Design review of a minibinder against an IrrE N-terminal-like domain

The binder covers a patch of beta strands and adjoining loops on an IrrE N-terminal-like domain-containing protein from Paenibacillaceae. The strands offer aliphatic and aromatic side chains alongside a glutamate, and the loops carry both acidic and basic residues. All structures and binding outcomes here are computational estimates, and none has been measured.

Target sequence: MAIKQLVNQIVRKYGTNNPFKIASQKNIIVLFEPLGGMMGYFNTYKRIPMIHINEDLDEHDQKYTCAHELGHAFQHRNVNTPFLKRNTLQSIDKIEREANQFAVELLIPDKLLLEGMTIYEAASRCGVPEEVAHLKKPTKRSFWKDDDSYINF

Starting binder, 88 residues: MPENYRISLLAPPENGARAIRVKALPDGTVRQKLPNGEEVDMPLEDLLRRNPDFEIARISRLSPDGKSILEEEFVDVKDALAELARRR

In the starting model, binder Arg6 and Arg58 form salt bridges with target Glu33, and binder Arg21 hydrogen-bonds to the backbone of target Phe32. Binder Leu10 rests on target Ile29, and binder Phe74 on target Tyr45 and Met50. Each design mutates the current lead, initially this starting binder, and is compared with it.

Following p.Arg6Asp/p.Arg18Leu, the binder is predicted to bind more weakly. Binder Arg6, on the first strand, pairs with target Glu33 in the lead, while binder Arg18, on the second, only grazes target Ile29. The new design has no reliable pose from which to read contacts. An aspartate facing a glutamate would turn attraction into repulsion, a plausible cause, though the two mutations cannot be separated.

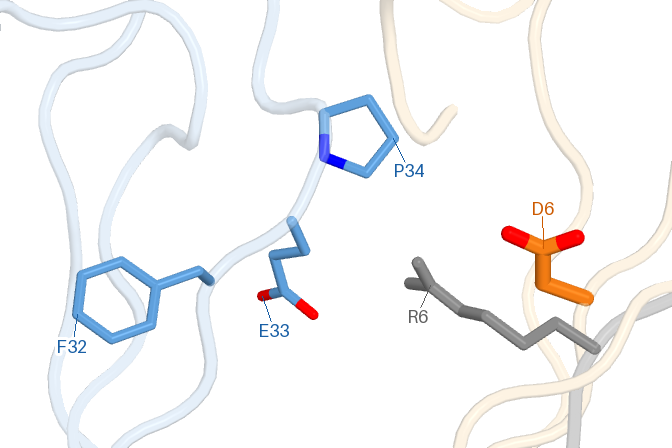
The p.Arg6Asp site beside target Phe32, Glu33 and Pro34, with the old side chain in gray, the new one in orange and target residues in blue. In every panel, a dashed line is a polar contact in that particular model; only those that persist from model to model count as bonds in the text.

In the models, p.Ser8Thr/p.Arg58Lys likely makes a much tighter binder. On the binder's first strand, Ser8 has no consistent contact, whereas threonine, with its extra methyl group, just reaches target Leu31. On the fifth strand, Lys58 keeps the salt bridge to target Glu33 and also lies against target His52. Binder Leu10 gains target Met50 and binder Glu72 hydrogen-bonds to target Tyr41, although binder Arg6 loses its bridge. The slimmer lysine may let the surfaces settle closer, but the credit belongs to the pair. This design becomes the current lead.

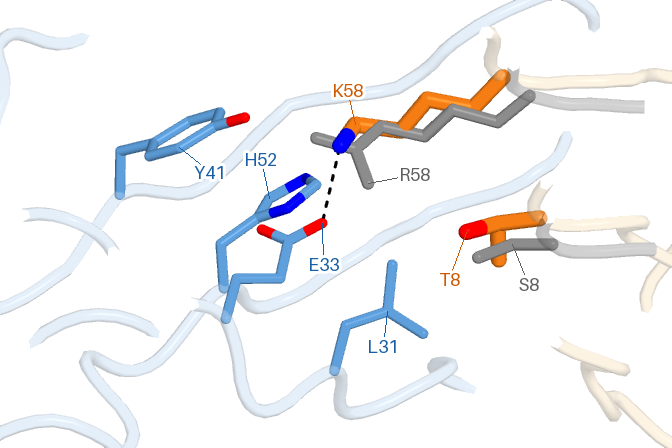
The p.Ser8Thr/p.Arg58Lys sites with target Leu31, Glu33, Tyr41 and His52.

Consider p.Leu10Glu/p.Phe74Ile, which is predicted to worsen binding greatly. In the lead, binder Leu10 sits against target Ile29, Ile48 and Met50. Binder Phe74, on the sixth strand, covers target Tyr45 and Met50 and makes a backbone hydrogen bond to that tyrosine. No dependable pose emerges for the mutant. Placing a carboxylate among nonpolar side chains is probably costly, and removing the aromatic ring may add to the loss.

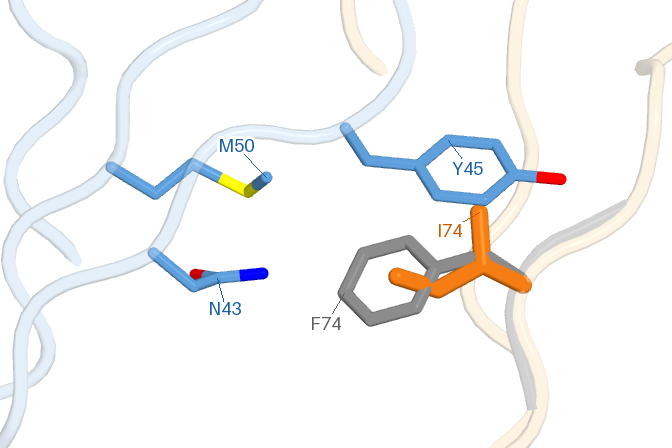
The p.Phe74Ile site, laid onto the earlier design's pose, with target Asn43, Tyr45 and Met50.

Next comes p.Arg21Gln/p.Ser68Met, likely a better binder than the current lead by prediction. Gln21, on the binder's second strand, keeps the hydrogen bond to the backbone of target Phe32, so that bond needs no positive charge. In a binder loop, Met68 lies over target Gly36, where the short serine only brushes target Pro34. Glycine has no side chain, which may leave room for a flexible nonpolar partner. Binder Arg6 also finds a salt bridge with target Glu55, and binder Pro13 meets target Asn27. Both mutations are carried forward.

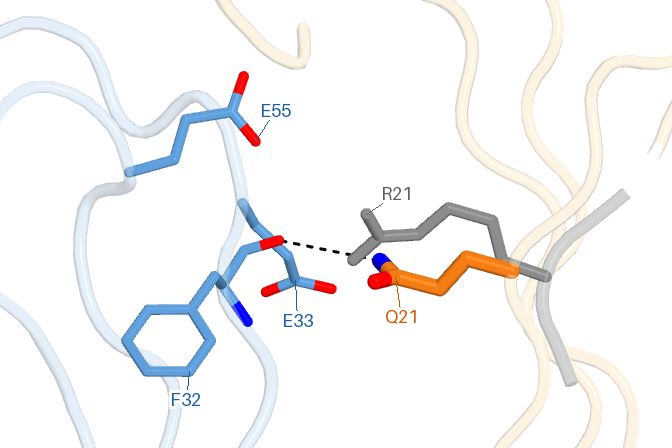
The p.Arg21Gln site with target Phe32, Glu33 and Glu55.

With p.Lys58Met/p.Phe74Val in place, predicted binding falls. Methionine is about as long as lysine but uncharged, so the bridge to target Glu33 gives way to glancing contacts. Binder Val74 still touches target Tyr45 but falls short of Met50. The contacts shift elsewhere too, with binder Pro12 gaining target Ile48 and binder Met68 leaving target Gly36. Either the missing charge or the missing ring could account for the decline.

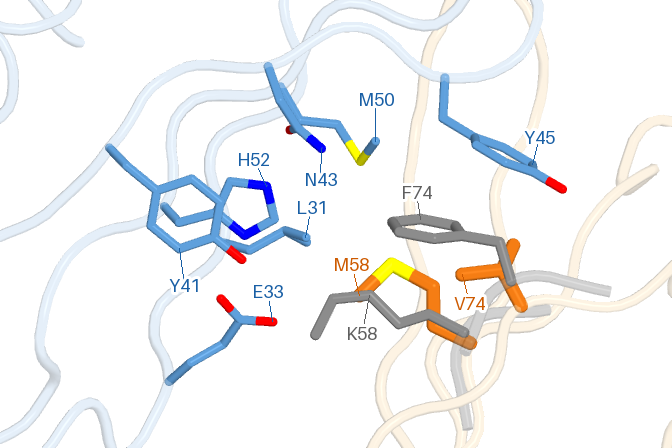
The p.Lys58Met/p.Phe74Val sites with target residues including Glu33, Tyr45, Met50 and His52.

The pair p.Ala17Phe/p.Ile56Ser sharply weakens predicted binding to the target. Phe17, in a binder loop, keeps alanine's contacts with target Asn27 and Ile29 and adds Pro49. On the fifth strand, binder Ser56 retains target Tyr45 but loses Ile48, and binder Leu10 separates from target Ile29. The bulky ring may prop the surfaces apart while serine removes nonpolar cover. An added contact need not mean a better fit.

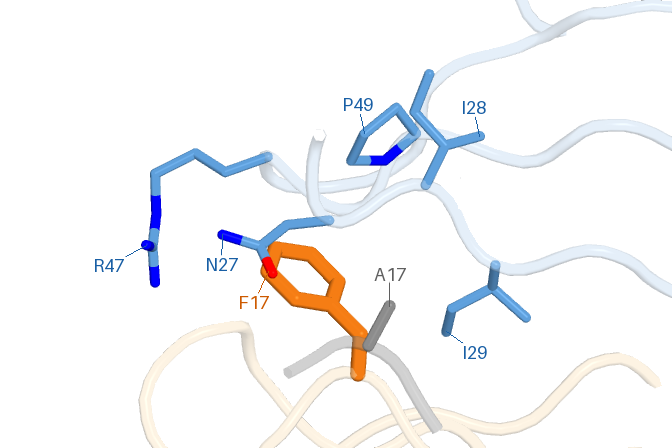
The p.Ala17Phe site with target residues including Asn27, Ile29 and Pro49.

Following p.Lys67Leu/p.Asp76Trp, the binder is expected to bind more weakly. Binder loop position 67 skims target Pro34, Leu35, Gly36 and Asp56 with either side chain. The clearer change is on the sixth strand, where binder Trp76 leans on target Lys46 in place of the aspartate's salt bridge. That contact seems a poor substitute for charge pairing, though removing a lysine near target Asp56 could also matter.

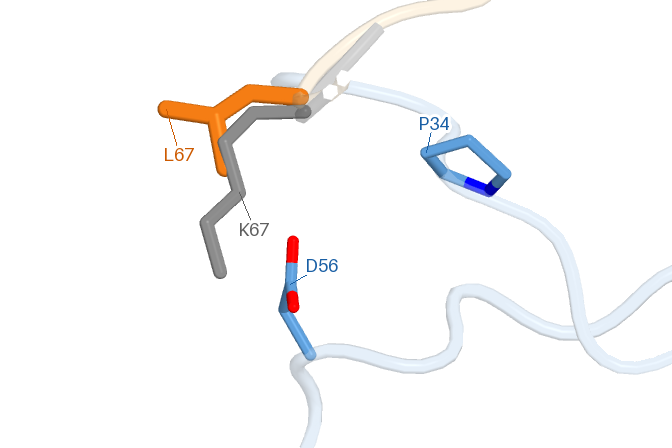
The p.Lys67Leu site with target Pro34 and Asp56.

By prediction, p.Pro13Ala/p.Phe74Ile likely makes a looser binder than the current lead. Binder Pro13 rests on target Asn27, whereas alanine barely reaches it and leaves the loop less constrained. Binder Ile74 keeps target Tyr45 but loses Met50, and the hydrogen bond from binder Glu72 to target Tyr41 disappears. The loss is milder than when Ile74 accompanies Glu10, which points toward the glutamate in that earlier design, although the leads differ.

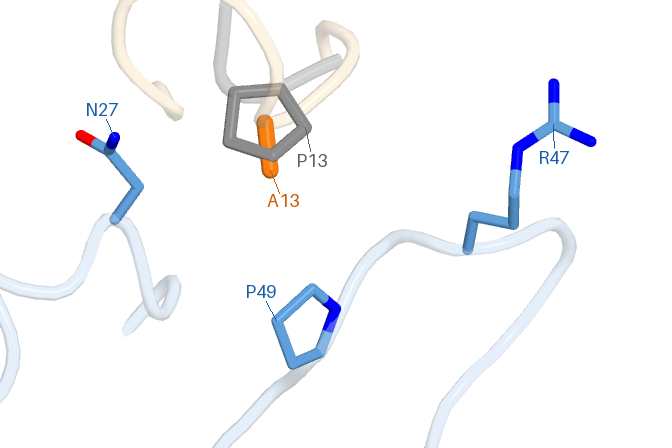
The p.Pro13Ala site with target Asn27, Arg47 and Pro49.

Consider p.Ala17Asp/p.Leu62Met, which is expected to worsen binding considerably. Binder Asp17 gives up alanine's snug contact with target Asn27 and Ile29 and only skirts that region. Binder Met62, on the fifth strand, makes fuller contact with target Pro34 than leucine does. However, binder Arg6 loses target Glu55, and binder Gln21 loses its bond to target Phe32. Position 17 may have little room for anything larger than alanine, whether charged or aromatic.

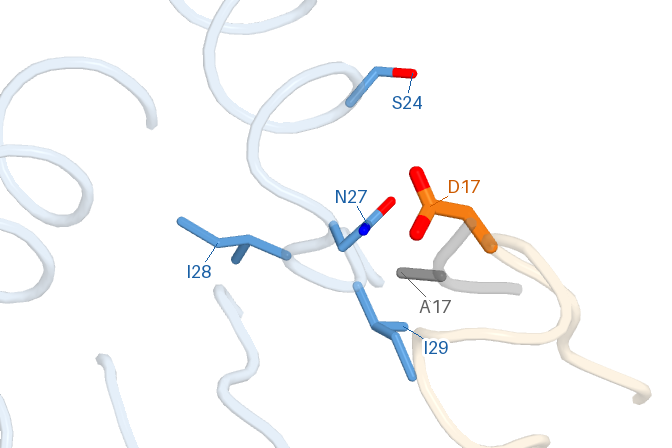
The p.Ala17Asp site with target Ser24, Asn27, Ile28 and Ile29.

The design carrying p.Pro13Ile/p.Gln21His is modelled as a much poorer binder than the current lead. Binder Ile13 hardly touches target Asn27, and binder Ala17 loses that residue too. Binder His21 stays near target Phe32 without the hydrogen bond. Proline may hold the loop in a useful shape, and a histidine ring may be unable to place its donor where flexible glutamine or arginine can.

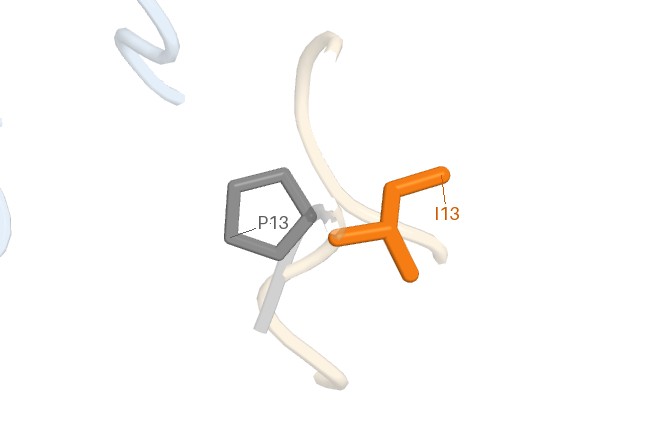
The p.Pro13Ile site, with the old binder laid onto the new pose and no target residue close enough to draw.

With p.Gln21Glu/p.Phe74Val in place, computed binding falls. Glutamate resembles glutamine in shape but cannot normally donate a hydrogen bond, and binder Glu21 loses the link to the backbone of target Phe32. Binder Val74 again misses target Met50, while binder Met68 and Glu72 lose target Gly36 and Tyr41, respectively. The pattern suggests a need for a donor at 21 and a large side chain at 74, without isolating either.

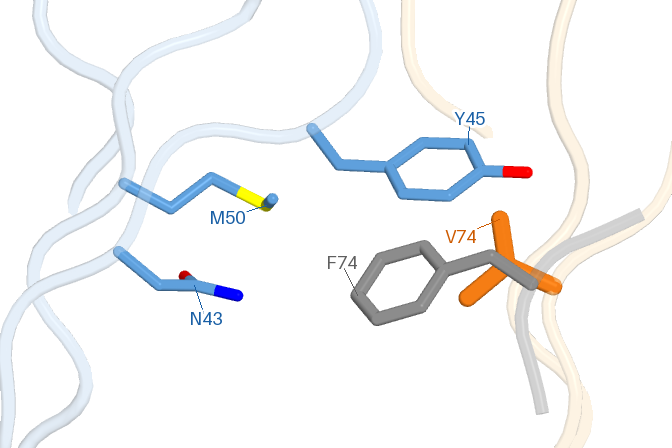
The p.Phe74Val site with target Asn43, Tyr45 and Met50.

The pair p.Arg18Asn/p.Phe74Tyr strengthens predicted binding to the target. Binder position 18 remains at the fringe of target Ile29. Binder Tyr74 preserves the ring's contacts with target Tyr45 and Met50, and its hydroxyl adds a hydrogen bond to target Asn43. Binder Pro12 also settles on target Ile48, and binder Lys67 forms a backbone-to-backbone hydrogen bond with target Gly36, while binder Pro13 leaves target Asn27. The hydroxyl is the most direct explanation, though Asn18 may contribute. This design becomes the current lead.

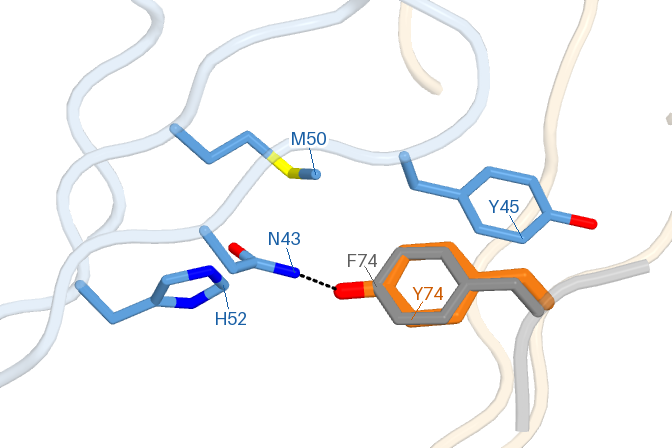
The p.Phe74Tyr site with target Asn43, Tyr45, Met50 and His52.

Following p.Arg6Leu/p.Leu62Ile, the binder is predicted to bind about as strongly as before. In the lead, binder Arg6 hydrogen-bonds to the backbone of target Phe32, lies on Pro34 and pairs with Glu55, whereas leucine only brushes Pro34. Binder Ile62 keeps leucine's contact with that proline. The contacts do not explain why so much can be lost at so little cost. The current lead stays.

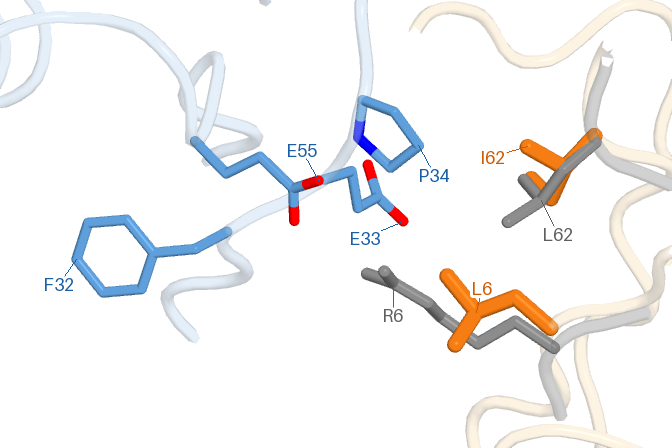
The p.Arg6Leu/p.Leu62Ile sites with target Phe32, Glu33, Pro34 and Glu55.

In the models, p.Ala17Gln/p.Tyr74Lys likely makes a far looser binder, and no convincing pose is found. The mutations put a longer side chain where binder Ala17 meets target Asn27, and a flexible cation where binder Tyr74 engages target Asn43, Tyr45 and Met50. Crowding at the first site and loss of the ring at the second are both plausible causes.

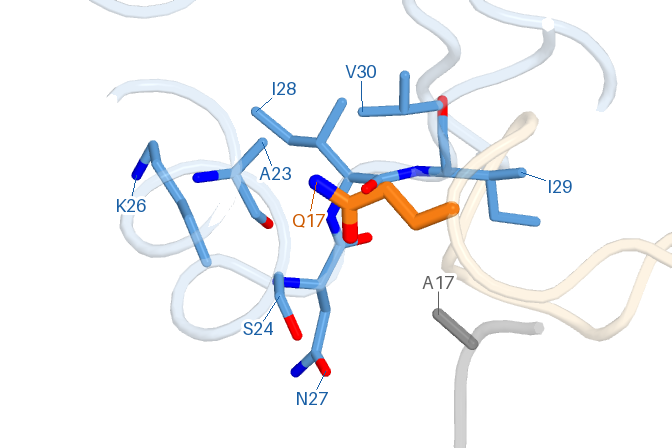
The p.Ala17Gln site, laid onto the earlier design's pose, with target residues including Ser24, Asn27 and Ile29.

Consider p.Lys67Gln/p.Met68Arg, which is predicted to leave binding roughly unchanged. Binder Gln67 lacks the backbone hydrogen bond to target Gly36, and binder Arg68 only skims the glycine that methionine covers. This loop appears tolerant, perhaps because it is exposed to solvent, which cautions against crediting Met68 alone for the earlier gain. Neither mutation is kept.

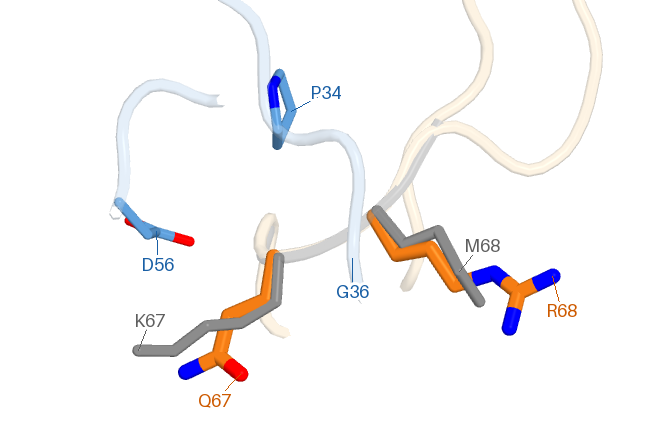
The p.Lys67Gln/p.Met68Arg sites with target Pro34, Gly36 and Asp56.

Next comes p.Leu10Val/p.Tyr74Phe, computed to be a far poorer binder than the current lead. Binder Leu10 spans target Ile29, Leu31 and Met50, but the shorter valine reaches only Ile29. Binder Phe74 keeps the ring contacts and regains a backbone bond to target Tyr45, while losing the bond to Asn43. New hydrogen bonds from binder Lys58 to target Tyr41 and His52 do not compensate. Since earlier leads accommodate Phe74, the shortening at position 10 probably contributes substantially.

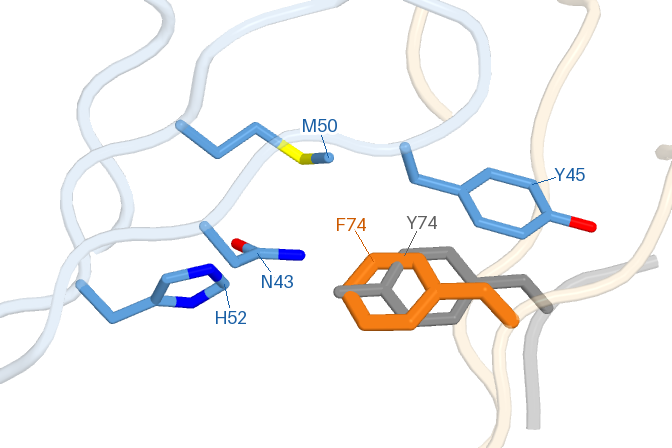
The p.Tyr74Phe site with target Asn43, Tyr45, Met50 and His52.

With p.Ala11Tyr/p.Pro12Thr in place, predicted binding falls. Despite its size, binder Tyr11, on the first strand, touches target Ile29 and Ile48 as lightly as alanine does. Binder Thr12 loosens proline's contact with target Ile48, binder Pro13 loses that residue as well, and binder Gln21 loses its bond to target Phe32. The consecutive prolines may be what shapes this loop against the target.

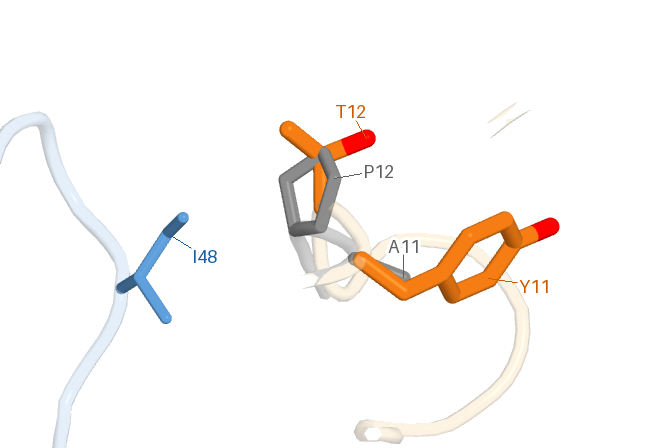
The p.Ala11Tyr/p.Pro12Thr sites with target Ile48.

The best design overall carries p.Ser8Thr/p.Arg18Asn/p.Arg21Gln/p.Arg58Lys/p.Ser68Met/p.Phe74Tyr. It is predicted to bind far better than the starting binder, and its interface is modelled with confidence.

Final binder sequence: MPENYRITLLAPPENGANAIQVKALPDGTVRQKLPNGEEVDMPLEDLLRRNPDFEIAKISRLSPDGKMILEEEYVDVKDALAELARRR

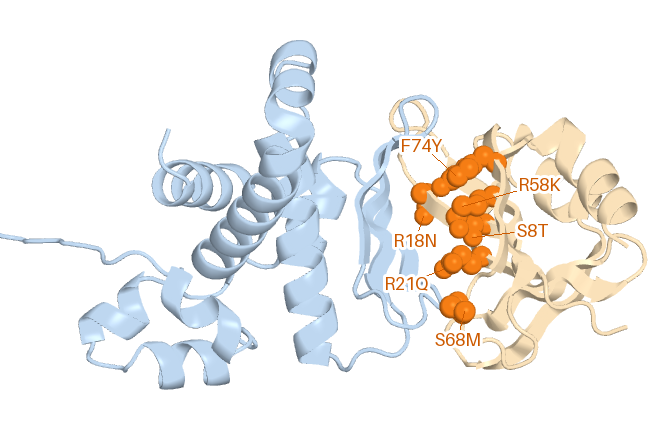
The whole final complex, with the target in pale blue, the binder in pale orange and the side chains that differ from the start as orange spheres.

Because the mutations come in pairs, preferences at single positions remain inferences. The predictions favor a nonpolar center, with binder Leu10 across target Ile29, Leu31 and Met50, Thr8 beside target Leu31, and Ile56 on target Tyr45 and Ile48. They favor an aromatic ring at binder position 74, preferably tyrosine, which also reaches target Asn43. In the binder loop facing target Ile48 and Asn27, they favor prolines at 12 and 13 and a small alanine at 17. Around this center, they favor a flexible donor such as Gln21 for the backbone of target Phe32, Lys58 for target Glu33, and Asp76 for target Lys46. Binder positions 6, 62, 67 and 68 appear more forgiving, though an acid at 6 is suspect. The changes to avoid, on these predictions, are shortening or charging Leu10, making position 56 small and polar, enlarging Ala17, replacing the loop prolines, removing the ring at 74, and giving up the polar partners at 21, 58 and 76.